Redesigning a minibinder for a phage head-tail adapter protein

The target is a phage head-tail adapter protein: MINITKKLRHLVEVYGMSTTTNSLGENDSTPQLLKKAYCEIIPLNSSVKDGKANTENNQHQFKFTFRIKSIQGIKKDWFFLFEDLKYQVIYFNRDFKDNQFMEVFCIRTEE

The starting minibinder is: NPPEEERELTPEENAEFEREVKEMFDFFRKNPGGGFPKSFIKFLIKYQEYYAKSPNGLPTRAQAKRLRELKREAMEEYERLRRRRQ

Co-folded model of the target and the binder:
Amino acid sequence: MINITKKLRHLVEVYGMSTTTNSLGENDSTPQLLKKAYCEIIPLNSSVKDGKANTENNQHQFKFTFRIKSIQGIKKDWFFLFEDLKYQVIYFNRDFKDNQFMEVFCIRTEE
Amino acid sequence: NPPEEERELTPEENAEFEREVKEMFDFFRKNPGGGFPKSFIKFLIKYQEYYAKSPNGLPTRAQAKRLRELKREAMEEYERLRRRRQ
């Protein structure tokens, strides 16, 4: 049986969004590095079968698995940096079987 | 008073909507390959945007209506593609 902890060996930078209000009352939302965390990164195949190629929308899907304690406070506007690539959170599921791990689904946009 | 469609969902309404999203997520997750159709990815992107921009973490009724339209479109696109494969 594979020990899932041994699979969590990719170190990523975890970014949240920091909101400040300027002197004009406008909100500024900027990325803020929150921490680094170990995870497993699994590429997911797209099952799009429409037969029409969309060469300008090349979004790659990924599943990130973290220990729950490593990713506490996750919000839908967070993203991860790994090997200089940005992975935008699009959904996360807290119902991992033993409640020790969290699966976070991301897309990597090319640019 | 703001227009009814600009009001945020109640916690109870949001809980029901989140349940709907999880059910569709689980449905597509069972597809071969582990990935999601493009139409569902478009839904998830808008879904996270609406929740991220909300001051209380809840979408407005208008945003939820738009999200339900996107969910419907995703299921319709999936059904069309499935029929083509037979």
């Amino acid at each position: 049986m594979i020990n899932i902890t041994k699979k969590l060996r990719h170190l990523v930078e975890v970014y949240g969004m920091s909101t400040t209000t300027n002197s004009l009352g406008e909100n500024d939302s900027t990325p803020q590095l929150l921490k680094k965390a170990y995870c497993e990164i699994i590429p997911l195949n797209s099952s799009v079968k429409d037969g029409k190629a969309n060469t300008e929308n090349n979004q790659h899907q990924f599943k990130f698995t973290f220990r729950i304690k490593s990713i506490q406070g996750i919000k839908k506007d967070w993203f991860f940096l790994f090997e200089d690539l940005k992975y935008q959170v699009i959904y996360f599921n807290r119902d991992f079987k033993d409640n020790q791990f969290m699966e976070v689904f991301c897309i990597r946009t090319e640019e | 008073n703001p227009p009814e469609e600009e009001r945020e969902l109640t916690p109870e309404e949001n809980a029901e909507f989140e349940r709907e999203v999880k059910e569709m997520f689980d449905f597509f997750r069972k597809n071969p390959g582990g990935g999601f159709p493009k139409s569902f990815i478009k839904f998830l992107i808008k879904y996270q945007e609406y929740y991220a921009k909300s001051p209380n973490g809840l979408p407005t009724r208008a945003q939820a209506k738009r999200l339900r339209e996107l969910k419907r479109e995703a299921m319709e696109e999936y059904e069309r593609l499935r029929r083509r494969r037979q």

All structures and binding changes here are computed predictions, not lab measurements.

The first step is K38->R in the binder's second helix, and the predicted outcome is no real change in binding. Lysine only grazes the target's N57, and so does arginine. Trading one long, positive side chain for another seems to matter little at so light a contact. The starting design remains the incumbent, the best so far.

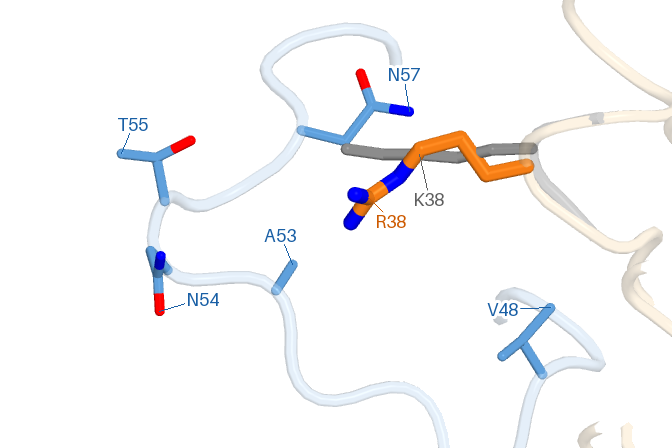
K38->R near target residues N54, T55 and N57, with the old side chain in gray, the new one in orange and the target's residues in blue. Dashes in these pictures mark polar contacts in a single prediction; only those that persist from model to model count as bonds in the text.

The sequence containing G35->N is predicted to bind more loosely. G35 lies in a binder loop, where its backbone hydrogen bonds to the backbone of the target's N45. The variant cannot be reliably placed on the target. Glycine allows backbone shapes that most residues resist and takes up little room, so asparagine may distort or crowd the loop. Glycine stays.

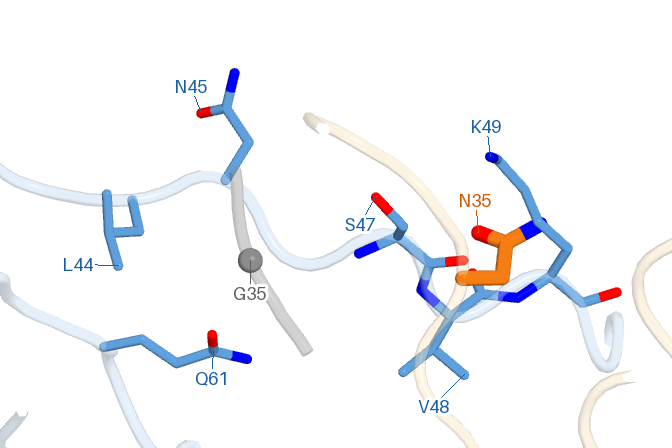
G35->N laid onto the incumbent's pose, near target residues L44, N45 and Q61.

Next come F25->L, G33->I, Y47->K and K71->Q, a set I'd call a predicted loser for binding. In the incumbent, F25 in the first helix rests against the target's Y91 and F105, loop residue G33 shares a backbone hydrogen bond with the target's N45, and Y47 in the second helix lies against the target's K76 and Y91. K71, in the third helix, has no lasting contact. The variant has no dependable pose and is dropped. Losing two aromatic rings could be costly, but no single substitution can be blamed.

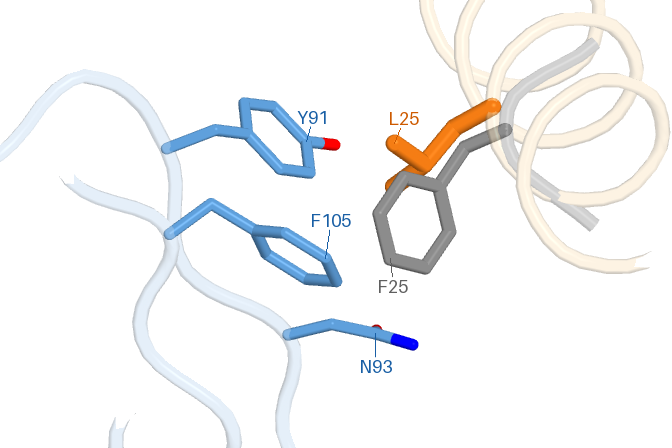
F25->L beside target residues Y91, N93 and F105.

With Q48->N in the second helix, binding is expected to improve. Glutamine simply leans on the target's K76. Asparagine keeps that contact and adds hydrogen bonds to the target's backbone at K76, V89 and I90. Both side chains end in an amide, but asparagine is one carbon shorter, which apparently puts its donor and acceptor at the right distance for those backbone groups. This design becomes the incumbent.

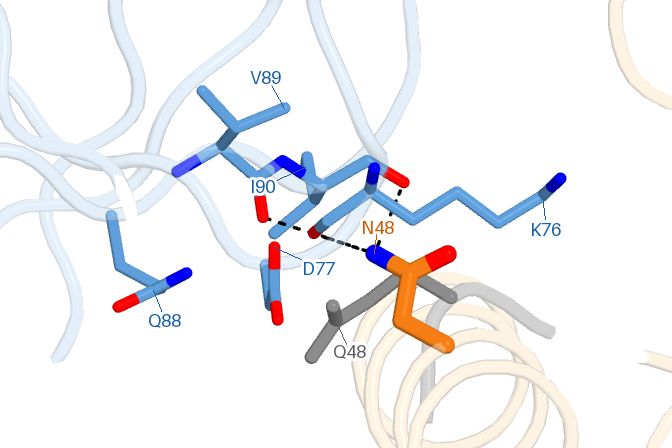
Q48->N among target residues K76, V89 and I90.

By prediction, L44->R severely impairs recognition of the target. The binder's L44, in the second helix, sits against I90 and Y91 on a target strand, a hydrophobic surface well suited to leucine. With arginine, no trustworthy pose emerges. A likely reason is the cost of taking a charged group out of water and pressing it against nonpolar side chains. Leucine is kept.

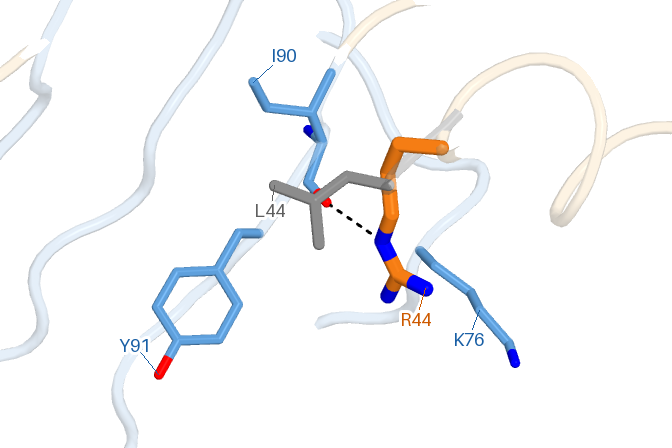
Binder substitution L44->R near target residues K76, I90 and Y91.

The predicted outcome of K22->R, F25->L, I41->V and I45->V together is a large loss of binding. In the first helix, position 22 gives up its faint contact with the target's Y91 and N93, while L25 keeps the target's Y91 but no longer reaches N93 or F105. In the second helix, V41 still meets the target's Q61 and I107, but V45 only skims I90 and I107, where isoleucine sat firmly on I107.

Elsewhere, the binder's R29 leaves the target's F105 and K63, and G33 loses its backbone bond to the target's N45. Each substitution looks conservative, but shrinking three hydrophobic side chains at once may leave the interface underfilled. The incumbent stands.

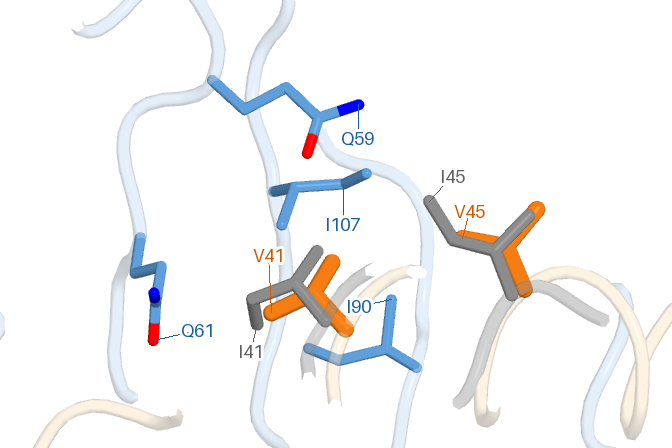
I41->V and I45->V with target residues Q59, Q61, I90 and I107.

The sequence containing F25->M, G33->V, L44->A and I45->L is modelled as binding far more loosely. Of the ring's target partners Y91, N93 and F105, M25 keeps only Y91. A44 holds the target's I90 but loses Y91, and L45 merely brushes the target's Q88, I90 and I107. The binder shifts, and although its F36 gains contact with the target's Q61, positions 33 and 35 both lose their backbone bonds to the target's N45. Thinner hydrophobic packing and a displaced loop may both contribute. The set is discarded.

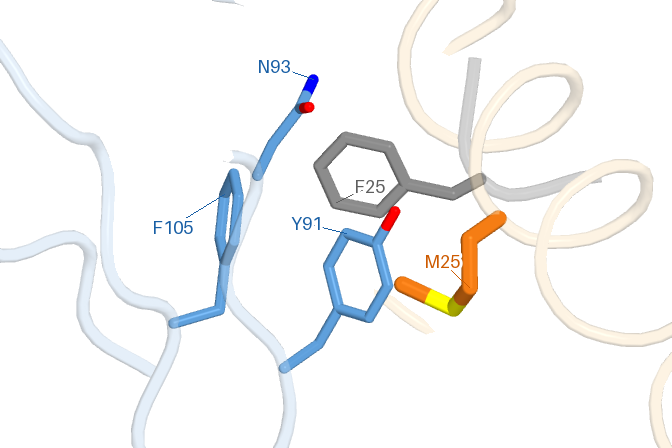
F25->M beside target residues Y91, N93 and F105.

I'd call F36->K a heavy loser for predicted binding. F36 ties the binder's loop to the target in two ways, with its backbone bonding to Q61 and its ring lying against F105. Lysine could in principle make the same backbone bond, yet the variant finds no convincing position on the target. That suggests the large, nonpolar ring is important, and it stays.

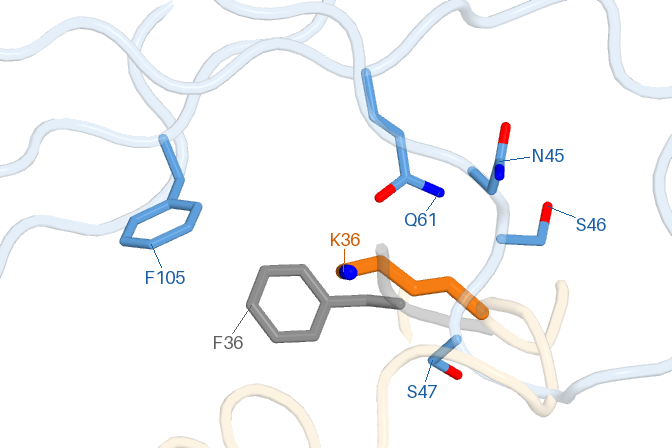
F36->K laid onto the incumbent's pose, near target residues N45, Q61 and F105.

If Y47->R is made in the second helix, binding is predicted to improve. In the incumbent, tyrosine rests on the target's K76, whereas arginine lies against both K76 and Y91. This brings two positive charges close together, which would normally count against it. The added packing may outweigh the repulsion, since arginine's long stem and flat tip often sit well against aromatic rings. R47 joins N48 in the incumbent.

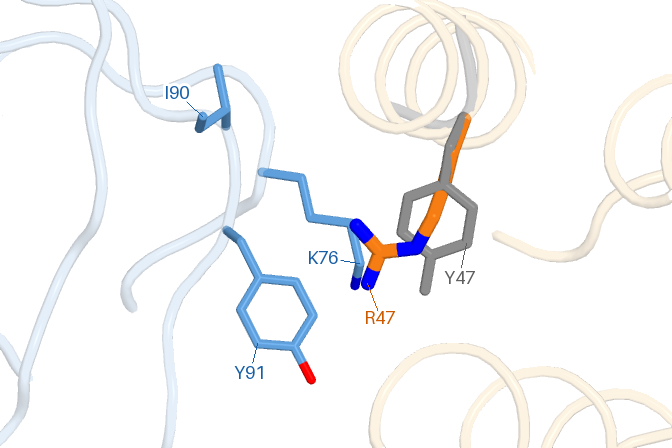
Y47->R near target residues K76, I90 and Y91.

The next step combines G35->S, K38->L, R47->D and N48->W, and the prediction is sharply impaired recognition. No reliable pose is found, so only the old contacts offer clues. Tryptophan cannot reproduce the compact amide that bonds to the target's backbone, and aspartate is probably too short to lie across the target's K76 and Y91, even though its charge complements the lysine. The loop glycine and the light contacts of K38 change too, so the causes cannot be separated. None of these substitutions is kept.

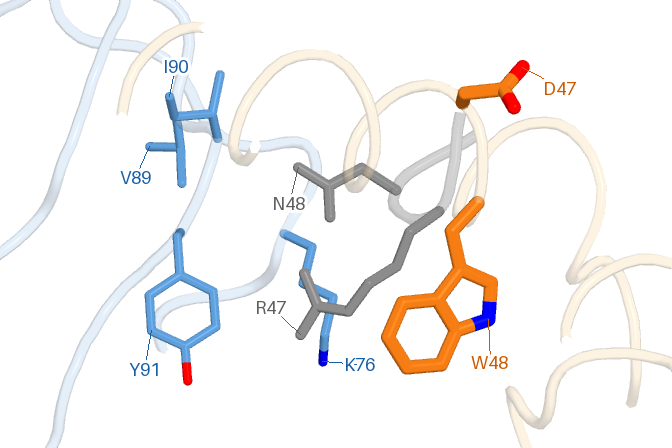
N48->W and R47->D laid onto the incumbent's pose, with target residues K76, V89, I90 and Y91.

The computed outcome of A62->K is essentially unchanged binding. Neither alanine nor lysine makes a stable target contact from this spot in the third helix, so the added charge presumably has little to act on. The incumbent keeps its alanine.

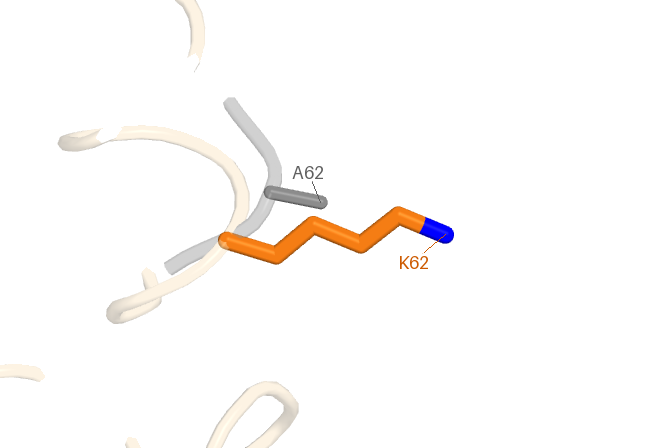
A62->K, with no target residue close enough to be drawn.

The sequence containing P11->E, F25->M, R29->L and I45->L is predicted to bind about as tightly as the incumbent. Position 11 in the first helix stays out of contact, and M25 this time retains both Y91 and F105 on the target. Further along that helix, L29 still touches the target's F105, but sheds both arginine's salt bridge to E103 and its unfavorable closeness to K63. Position 45 moves from the target's I107 to I90, and the binder's F36 gains packing against the target's Q61 and I90. Gains and losses may roughly cancel, and the incumbent is unchanged.

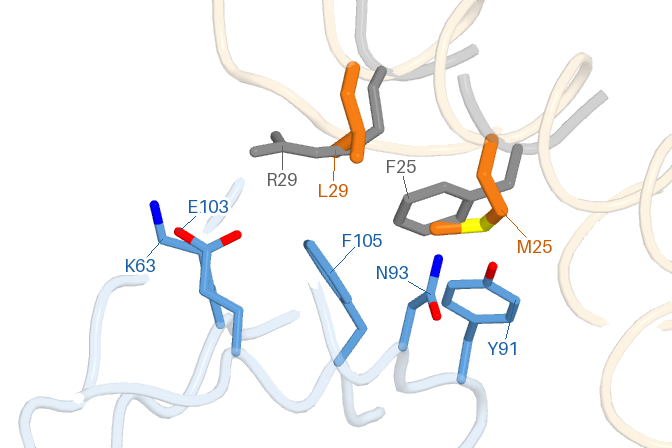
F25->M and R29->L with target residues K63, Y91, E103 and F105.

I'd call F27->E neutral for predicted binding. Replacing a ring with an acid is chemically drastic, but neither engages the target from this position in the first helix. Where an aromatic residue points seems to matter more than its mere presence. The substitution is not carried forward.

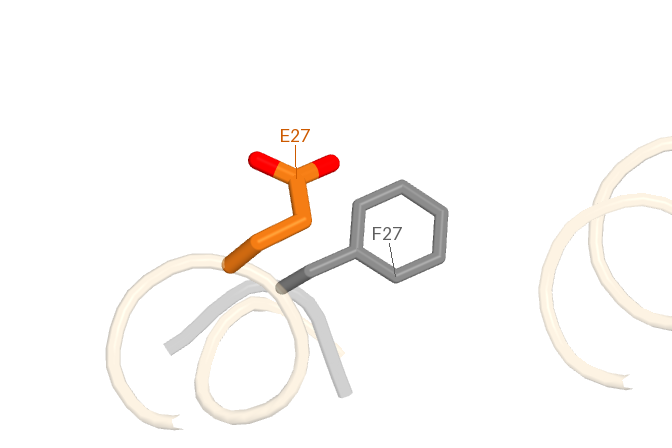
F27->E, with no target residue near enough to show.

With K22->N in the first helix, binding is expected to suffer. Lysine only brushes the target's Y91 and N93, while asparagine hydrogen bonds to both, so the local contacts do not explain the result. The binder's R29 does lose its packing against the target's F105, which may cost more than the new bonds return. Lysine stays.

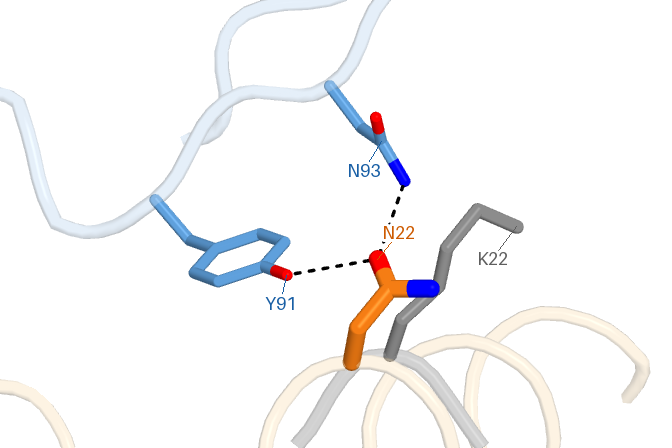
K22->N beside target residues Y91 and N93.

By prediction, combining G34->Y, R47->N, N48->Q and E77->M greatly impairs recognition, and the variant's placement is uncertain. In the incumbent, loop residue G34 lightly touches the target's L44 and N45, and E77 in the third helix has no regular partner. The set reverses the earlier gain at position 48 and shortens the side chain that spans the target's K76 and Y91. Either could matter, as could a bulky ring in the loop. The incumbent holds.

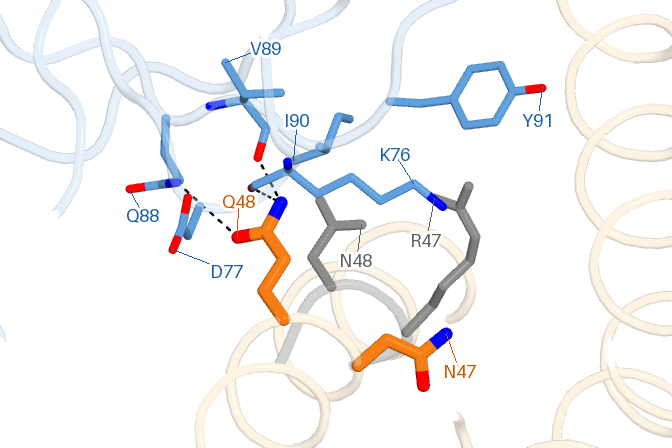
N48->Q and R47->N among target residues K76, V89, I90 and Y91.

The predicted outcome of L44->P is a large loss of binding. Leucine's contact with the target's I90 and Y91 is again at stake, and again no credible pose appears. Proline offers less hydrophobic reach and lacks the backbone NH that holds a helix together, so it may also disturb the binder's nearby R47 and N48. Leucine remains.

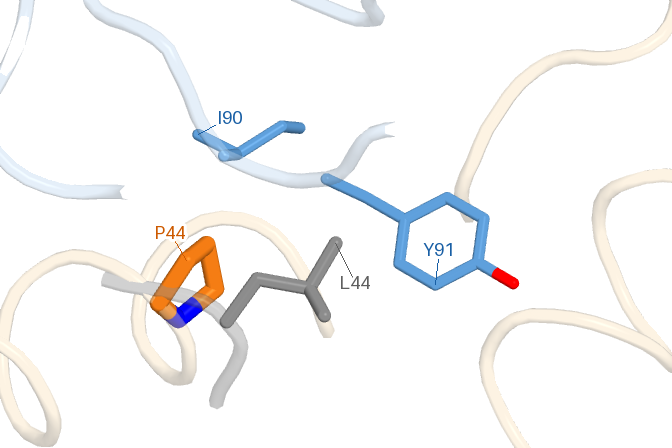
Binder substitution L44->P beside target residues I90 and Y91.

The sequence containing G33->V, I41->T, I45->L and A62->K is predicted to bind more tightly. G33 only grazes the target's L44 and N45 in the incumbent, whereas V33 makes a backbone hydrogen bond to the target's N54. Isoleucine at 41 lies against the target's Q61 and I107; threonine, which offers both a hydroxyl and a methyl group, bonds to Q59 and nestles against Q59, I90 and I107. L45 adds the target's I90 to its position's contact with I107, and K62 has no steady partner.

The whole binder shifts. G34 gains a backbone bond to the target's N57, and F36 settles against the target's L44 and Q61. In exchange, R29 loses its salt bridge to the target's E103, G35 its bond to the target's N45, and L81 its contact with the target's V48. G33->V and I45->L both appeared in an earlier losing set, and I41->T is never tried alone, so the credit belongs to the combination. It becomes the incumbent.

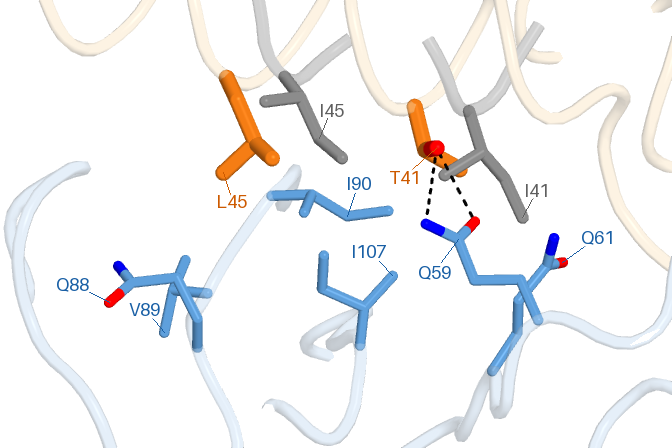
I41->T and I45->L with target residues Q59, Q61, I90 and I107.

The best design overall carries G33->V, I41->T, I45->L, Y47->R, Q48->N and A62->K. It is predicted to bind far better than the start, and its interface is modelled with confidence. Its sequence is: NPPEEERELTPEENAEFEREVKEMFDFFRKNPVGGFPKSFTKFLLKRNEYYAKSPNGLPTRKQAKRLRELKREAMEEYERLRRRRQ

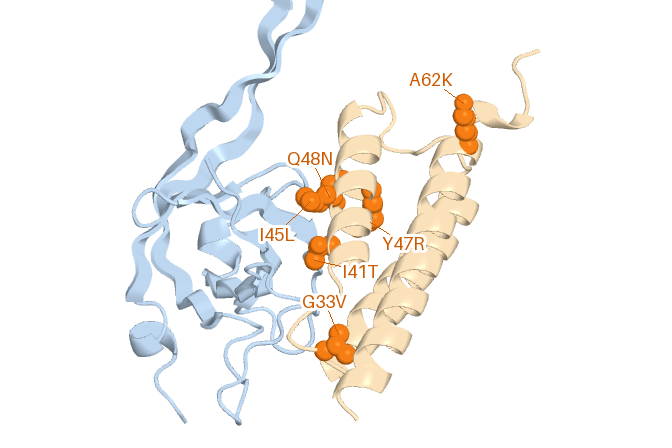
The whole final complex, with the target in pale blue, the binder in pale orange and side chains that differ from the start as orange spheres.

For this target, the predictions favor a binder that covers the hydrophobic strand surface of I90, Y91, F105 and I107. On the binder, that means leucine at 44, phenylalanine at 36, leucine or isoleucine at 45, and a large nonpolar residue at 25, where phenylalanine serves and methionine is tolerated in one combination. Around that core, they favor asparagine at 48 to bond with the target's backbone, arginine at 47 to lie across the target's K76 and Y91, and a side chain at 29 that reaches the target's F105. In the best combination, T41 bonds to the target's Q59, and the binder's loop offers its backbone to the target's N54, N57 and Q61.

The predictions argue against a positive charge at binder positions 36 or 44, proline at 44, replacing G35, and trimming several hydrophobic contacts at once. They show little to gain at positions out of contact, such as 27 and 62. They also favor judging each contact within the whole interface, since new hydrogen bonds at 22 come with weaker predicted binding, while a like charge at 47 comes with a predicted gain.